# Editing a minibinder against a Steinernema RlpA-like protein

The target is the RlpA-like protein double-psi beta-barrel domain-containing protein from Steinernema.

Target sequence: MFTFLCGVHIEQEQDGDFTYYNDAGFGACGDPIDAATEDLVAVSYEWFSTDEFPNPNNDPVCKNVCVTVSYGGKSITVPVKDKCPSCNKHHLDLSQSAFQQLADLDVGHVYGAKFTFVYCYKNV

Starting binder: QLSVEDAPAVLVTPNGKIIPLSDEDLEKLEKYGADPNIPGRINVIDPEDDSLWTLEPIKGKKNDGSSEERFERYKKKEKATKKFVKEYKKAQ

Folding the sequences together gives this model.
Amino acid sequence: MFTFLCGVHIEQEQDGDFTYYNDAGFGACGDPIDAATEDLVAVSYEWFSTDEFPNPNNDPVCKNVCVTVSYGGKSITVPVKDKCPSCNKHHLDLSQSAFQQLADLDVGHVYGAKFTFVYCYKNV
Amino acid sequence: QLSVEDAPAVLVTPNGKIIPLSDEDLEKLEKYGADPNIPGRINVIDPEDDSLWTLEPIKGKKNDGSSEERFERYKKKEKATKKFVKEYKKAQ
Repeated sequence: MFTFLCGVHIEQEQDGDFTYYNDAGFGACGDPIDAATEDLVAVSYEWFSTDEFPNPNNDPVCKNVCVTVSYGGKSITVPVKDKCPSCNKHHLDLSQSAFQQLADLDVGHVYGAKFTFVYCYKNV
Repeated sequence: QLSVEDAPAVLVTPNGKIIPLSDEDLEKLEKYGADPNIPGRINVIDPEDDSLWTLEPIKGKKNDGSSEERFERYKKKEKATKKFVKEYKKAQ
């Protein structure tokens, strides 16, 4: 089981805060993304194993890893597609489409959330 | 705990070093074809060592427009950022 290979603690809930971004481009995980319209997350650089994977396209944190974010009685699950170099471990930078499912965009920065790393799909 | 500085933008090296960019650095990016006042994270792979450099704007205008317009701005910023990284490395 590779649950520990990406440096994340799968299914271990954490306190967190989140912001959003809306860029169209290439995420650090290597996929083309549009953060205005696609549900996705940029996670803190601290979750990446940069010594082992200098090109994050190859980092296990980009492979079948999602984040479940809970706030205000709502919960969403979105794939890790990008790296947030300005975020500490507790700070998520959600796509705009993901953010607005949890809070009004005018809020900008939401505190008091919970998040958990999960596999996006299980081998069934 | 890593936090974005008060600089208008930062360049993040492959090993996580944060280099705050001055107004003069933003002028270079503008000369290379980027609008420094439009925010947007830019990821560039350095072909010499296959490592990631990231430009992270901290302040700026909204990144408005269609998906096509935003992607075209991203392409201009990506090209400018690659040139900036190349010149930055030469100066080191």

Every structure and every effect on binding described here comes from computation, not experiment.

Round 1. The first edits are R41N+S51W. The binder's loop residue R41 forms salt bridges with the target's D82 and D93, hydrogen-bonds to D23 and K83, and lies against C84 and P85, while S51 only grazes target P54. The predicted interface is much less stable, and the starting design remains the parent. The variant has no reliable docked position to inspect. I suspect the loss of arginine's charge and reach, although the added tryptophan could also contribute.

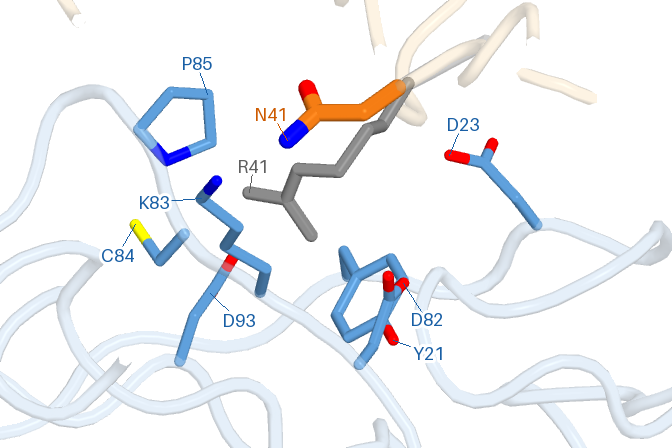
R41N, with the variant laid onto the parent's pose, shows the old side chain in gray, the new one in orange and target residues including D23, D82 and D93 in blue. In every panel, a dashed line is a polar contact in that particular model; the description keeps to bonds found in a majority of the models.

Round 2. G16N adds a side chain to a binder loop that has no consistent contact at this position. The complex is predicted to bind more tightly, and the variant becomes the parent. N16 rests against the target's Y45 and hydrogen-bonds to its T50 and K83, while binder L52 gains contact with target A28. The amide, both a donor and an acceptor, probably reaches polar partners that glycine left unused.

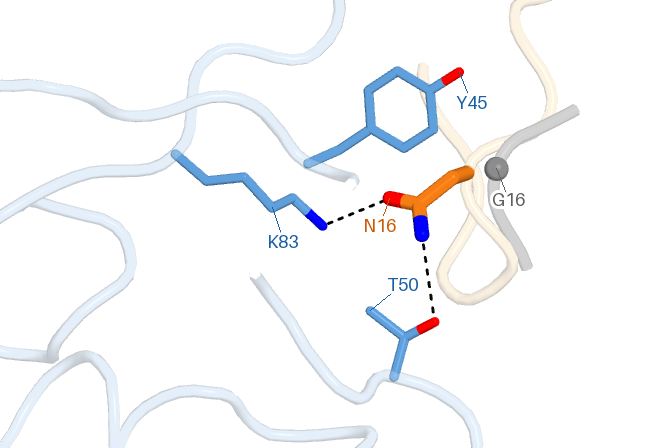
G16N is shown with target Y45, T50 and K83.

Round 3. N16S+R70Y changes that asparagine along with the arginine in the binder's second helix, which pairs with target D34. Together they make the binder less sticky in the model, and neither is kept. S16 still touches Y45 but loses both hydrogen bonds, and Y70 trades the salt bridge for packing and a backbone hydrogen bond at target A24. Either loss could explain the decline.

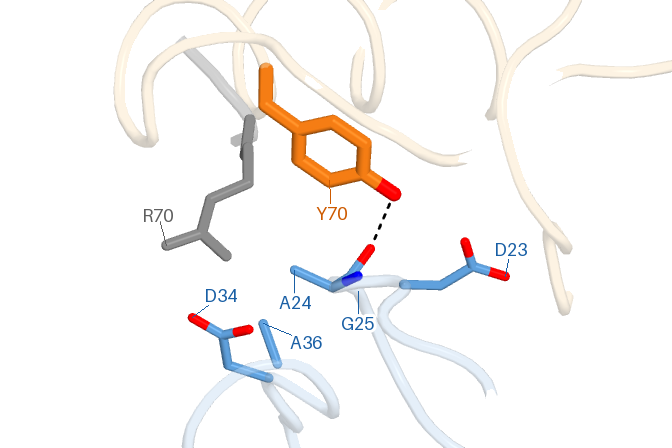
R70Y is shown with target A24, G25 and D34.

Round 4. Y74W enlarges a ring in the same helix that lies along the target's A24, G25 and F26. The variant is expected to bind about as well as the parent, which stays. W74 covers the same three residues. This stretch of target loop apparently accepts either flat aromatic, and the larger one finds no additional partner.

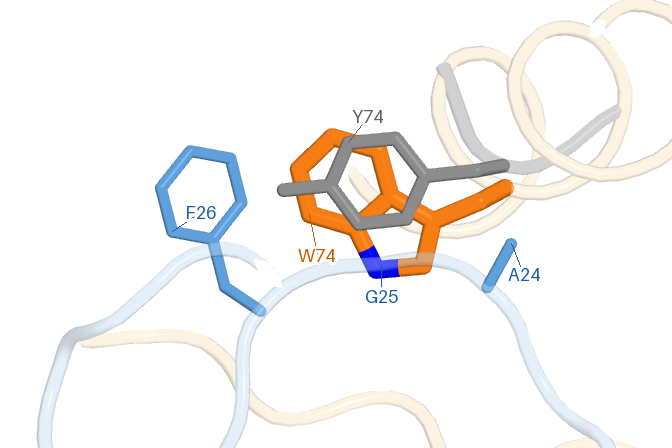
Y74W is shown with target A24, G25 and F26.

Round 5. R41F replaces the arginine that, in this parent, bridges target D82 and D93, makes a backbone hydrogen bond with D23 and touches P85. The computed interface is far less stable, so the edit is dropped. F41 fits against target Y21 and D82 through P85, but the salt bridges disappear, as do the hydrogen bonds from binder N16 to K83 and binder N43 to F26. A nonpolar ring seems a poor exchange here, probably because it covers a carboxylate without offering it a partner.

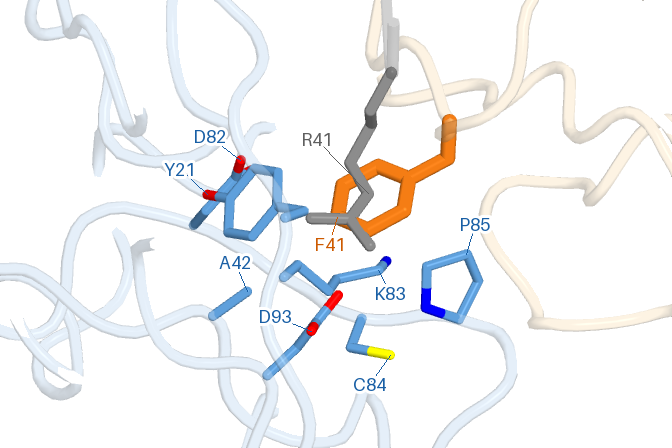
R41F is shown with target Y21, D82, K83, C84, P85 and D93.

Round 6. V4L+R41L pairs an edit away from the interface with another replacement of the arginine at target D82 and D93. The modelled complex binds much less tightly, and the parent is unchanged. L4 stays clear of the target. L41 preserves the backbone bond to D23 and the contact with P85, but neither salt bridge. As with phenylalanine, the likely trouble is a hydrocarbon side chain facing acidic groups.

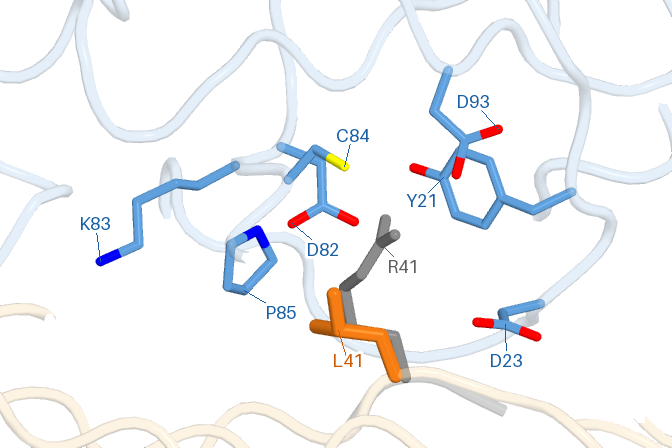
R41L is shown with target D23, D82, P85 and D93.

Round 7. Next comes L52W+N63R. L52, on the binder's third strand, sits against target A28 and P56 and shares a main-chain hydrogen bond with target P54; the loop residue N63 brushes target N22 and D23. The pair is predicted to make the binder far less sticky and is discarded. W52 touches G27, A28 and P56, but the P54 bond goes, and binder D50 loses its hold on target N55. R63 makes only glancing contacts. The bulky indole may push this strand out of place, though the edits are not tested separately.

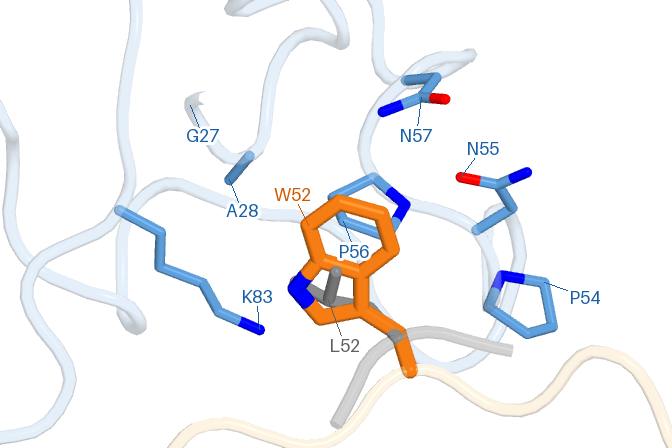
L52W is shown with target G27, A28, P54, N55 and P56.

Round 8. E56Y changes a third-strand glutamate at the edge of the target's P85 and S86. Predicted binding is on par with the parent, and the edit is not adopted. Y56 settles against P85, and binder R41 gains a salt bridge to target D23. The contacts do not explain why these additions bring no net benefit.

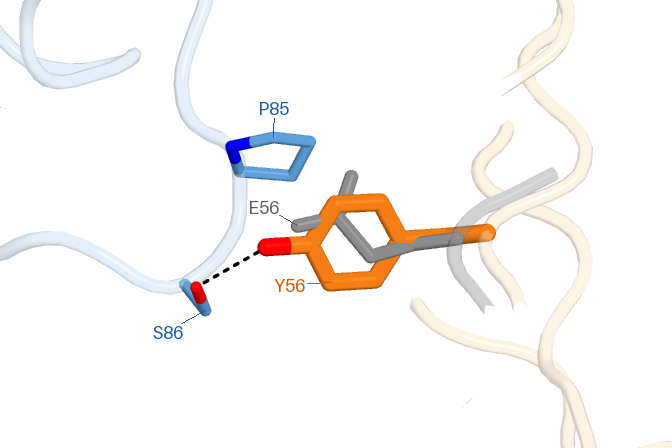
E56Y is shown with target P85 and S86.

Round 9. L52D+R70H alters the leucine beside target A28, P54 and P56 and the arginine paired with target D34. The interface is computed to be much less stable, and both edits are dropped. D52 keeps P56 and forms a salt bridge with target K83, but loses A28 and the P54 bond. H70 touches A24 and no longer pairs with D34, while binder N43 loses its hydrogen bonds to F26 and D82. The new ion pair probably cannot repay these losses or the cost of putting charge against a nonpolar patch.

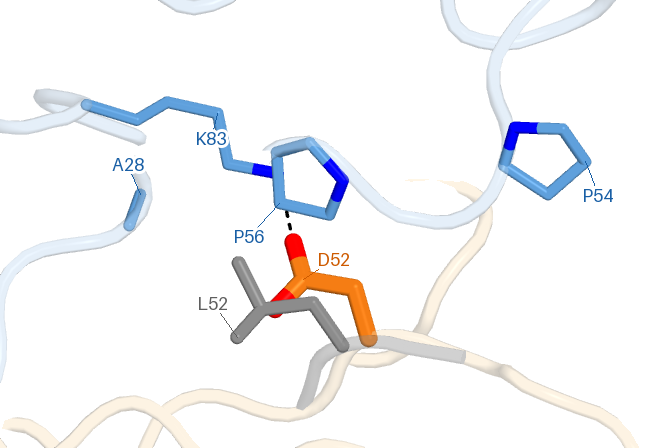
L52D is shown with target A28, P54, P56 and K83.

Round 10. R41H+R70Y replaces two binder arginines, whose salt bridges go to target D82 and D93 and to D34, respectively. The complex is predicted to bind less tightly, so the parent stands. H41 lies against target Y21 and hydrogen-bonds to D23 and D82, while Y70 again turns to A24. Binder N16 loses its bond to T50, and binder L52 its bond to P54. Histidine's polar contacts may explain why the drop is smaller than with phenylalanine or leucine.

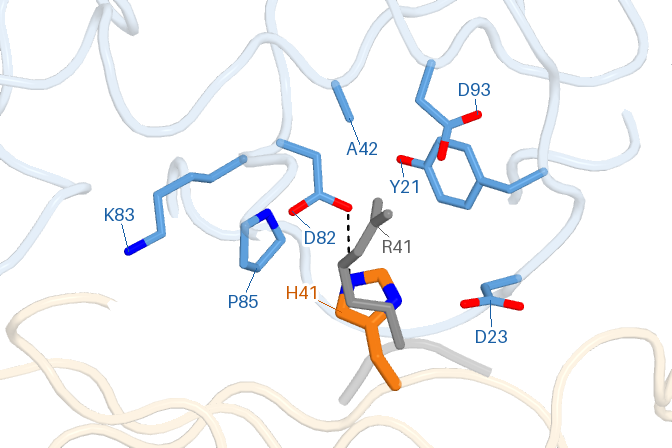
R41H is shown with target Y21, D23, D82 and D93.

Round 11. In N43Q+Y74N, the second-strand asparagine being lengthened touches target A28 and hydrogen-bonds to D82 and the F26 backbone; the tyrosine being shrunk covers target A24 through F26. The edits leave the binder less sticky in the prediction and are not kept. Q43 retains A28 and D82 but misses F26, and N74 reaches only A24. Both positions let go of F26, which suggests that holding this target loop matters.

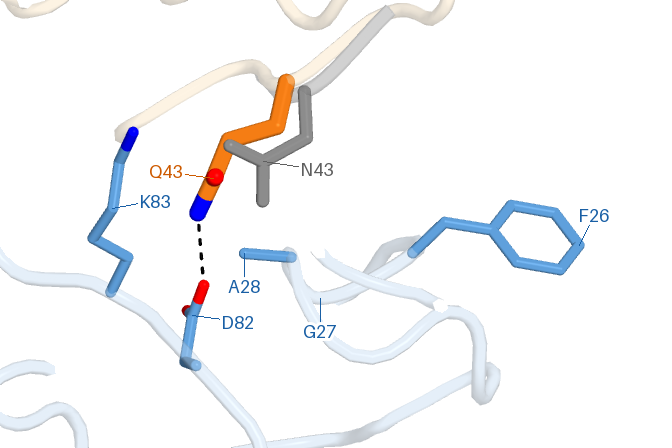
N43Q is shown with target F26, A28 and D82.

Round 12. L52V shortens the binder leucine that touches target A28 and P56 and bonds through its backbone to P54. The variant is expected to bind far more weakly and is set aside. V52 keeps only P56, and the hydrogen bonds from binder N16 to K83 and binder D50 to N55 vanish. This single edit shows that hydrophobicity alone is not enough. Leucine's length and branching probably help seat the neighboring contacts too.

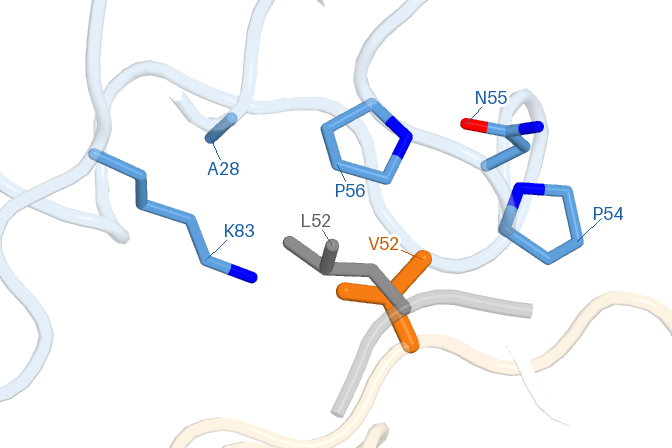
L52V is shown with target A28, P54, N55 and P56.

Round 13. R41N+D50A removes the arginine at target D82 and D93 and the third-strand aspartate that touches and hydrogen-bonds to target N55. The modelled interface is far less stable, and the parent remains. No dependable binding arrangement emerges. Since round 1 ended the same way, R41N is the natural suspect, perhaps being too short to do arginine's work, but the effect of D50A is unresolved.

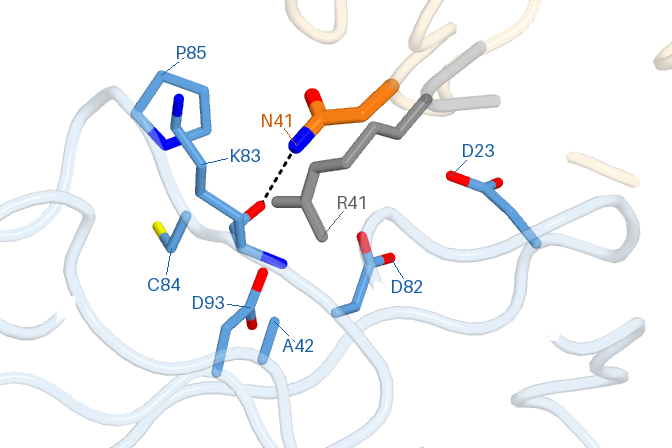
R41N is shown with target D23, D82, P85 and D93.

Round 14. N43D+L52V combines an edit to the amide that bonds to target F26 and D82 with an edit to the leucine at target A28 and P56. The complex is computed to bind much less tightly, and neither edit survives. The model cannot place the variant with confidence. L52V is already costly alone, and D43 may add to that by replacing a hydrogen-bond donor with a negative charge beside D82.

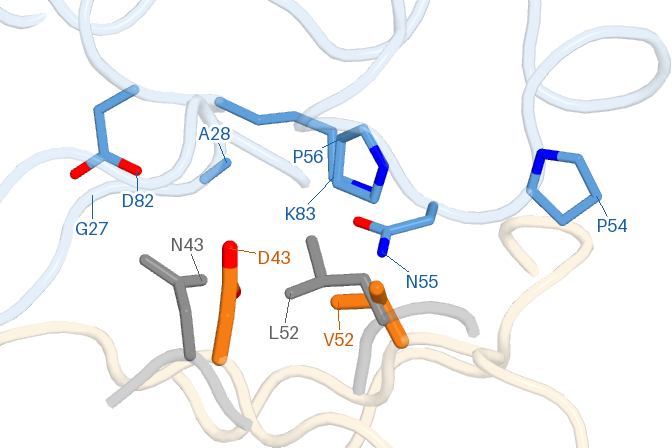
N43D+L52V is shown with target A28, P54, P56 and D82.

Round 15. R41H+T54V changes the arginine bridging target D82 and D93 and a third-strand threonine resting on target P85. The binder is predicted to be about as sticky as before, and the parent is retained. H41 again touches Y21 and hydrogen-bonds to D23 and D82, while V54 keeps P85. The salt bridges are therefore dispensable in this combination, probably because histidine still gives the acids a polar partner. That casts some suspicion on R70Y in round 10, although T54V could be masking a cost here.

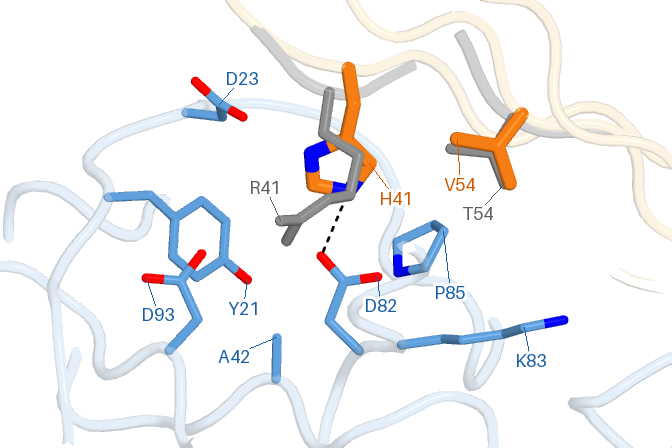
R41H+T54V is shown with target Y21, D23, D82 and P85.

Round 16. T54Q+S67T edits the threonine on target P85 and a second-helix serine with no persistent contact in this parent. Predicted binding is much stronger, and the variant becomes the parent. Q54 keeps P85, lies along target K83 and hydrogen-bonds to its backbone. T67 touches and hydrogen-bonds to target D34. Glutamine's reach and a better-positioned hydroxyl could both contribute, and I cannot divide the credit. Binder L52 loses A28, so that contact is apparently not essential.

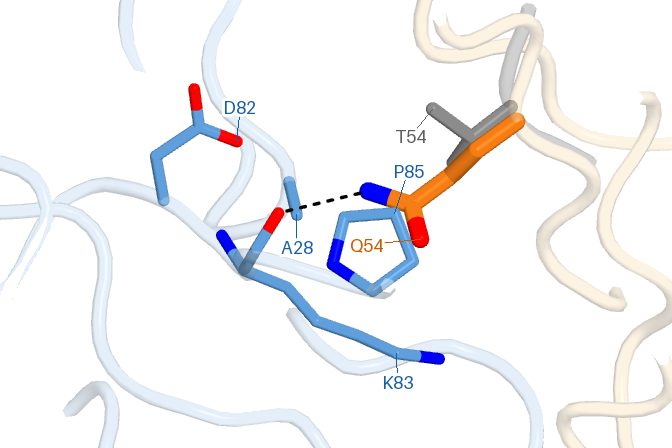
T54Q is shown with target A28, D82, K83 and P85.

Round 17. N43P+K61G replaces the asparagine bonded to target F26 and D82 and a loop lysine that just skims target N22. The predicted interface is less stable, so both edits are dropped. P43 keeps only A28, and G61 makes no lasting contact. Binder R41 also slips off P85, and binder Q54 no longer lies against K83. Proline cannot donate hydrogen bonds and may distort the strand, making it the likelier cause.

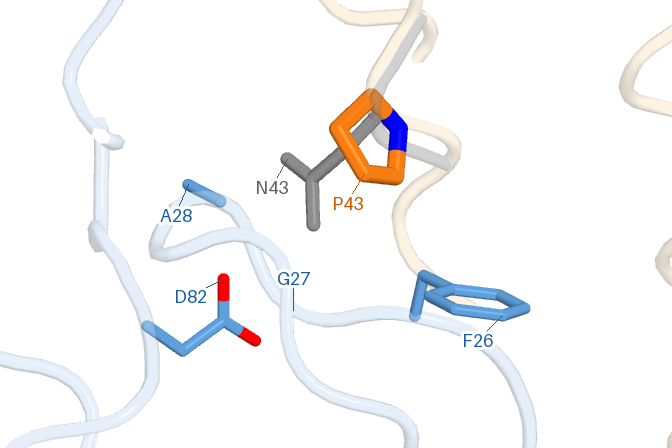
N43P is shown with target F26, A28 and D82.

Round 18. P14Y+I18V changes a first-strand proline and a loop isoleucine that lightly touch target T50 and P85, respectively. The complex is predicted to bind more tightly, and both edits are carried forward. Neither new side chain contacts the target consistently. Instead, binder L11 meets P85 and S86 as binder V12 leaves P85, N16 fits more closely against T50, and T67 keeps only its hydrogen bond at D34. The benefit may be an indirect repositioning, which these contacts do not fully explain.

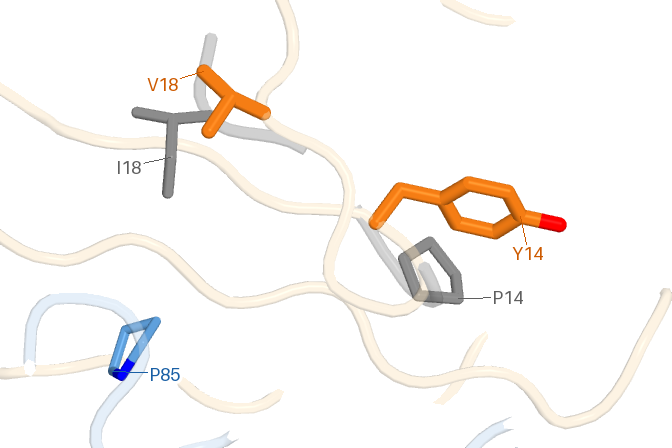
P14Y+I18V is shown with target P85.

The round 18 design is the best overall. It carries P14Y+G16N+I18V+T54Q+S67T and is predicted to bind far better than the start, with a confidently modelled interface.

Final binder: QLSVEDAPAVLVTYNNKVIPLSDEDLEKLEKYGADPNIPGRINVIDPEDDSLWQLEPIKGKKNDGSTEERFERYKKKEKATKKFVKEYKKAQ

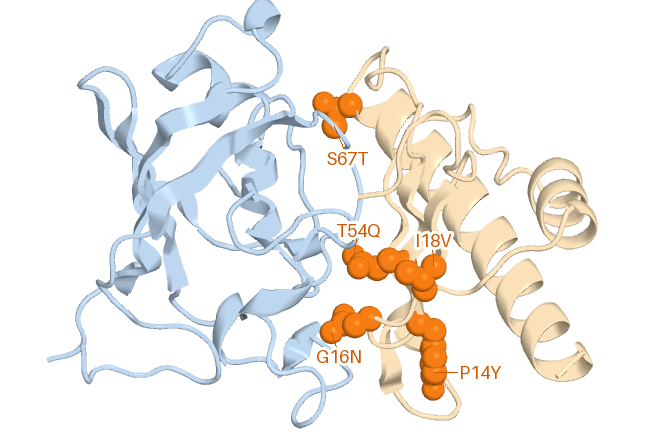
The final complex shows the target in pale blue, the binder in pale orange and the side chains that differ from the start as orange spheres.

The predictions favor a binder that meets this target's acidic groups and exposed backbone with well-placed polar side chains. Binder position 41 needs a donor that reaches target D82: arginine also pairs with D93, and histidine is tolerated alongside V54. Asparagine at 43 links target D82 to the F26 backbone. Asparagine at 16 and glutamine at 54 engage target K83, with the former also reaching Y45 and T50. Threonine at 67 and arginine at 70 hold target D34.

For shape, the predictions favor leucine at binder position 52 against target P56, and tyrosine or tryptophan at 74 along target G25 and F26. They argue against nonpolar side chains at 41, where variants with asparagine also fare badly, and against valine at 52. Tryptophan or aspartate at 52 and the replacements tried at 43 and 70 also look unfavorable, though each is seen only alongside another edit. Extra contact is not enough in itself, particularly when it costs the hydrogen bonds around it.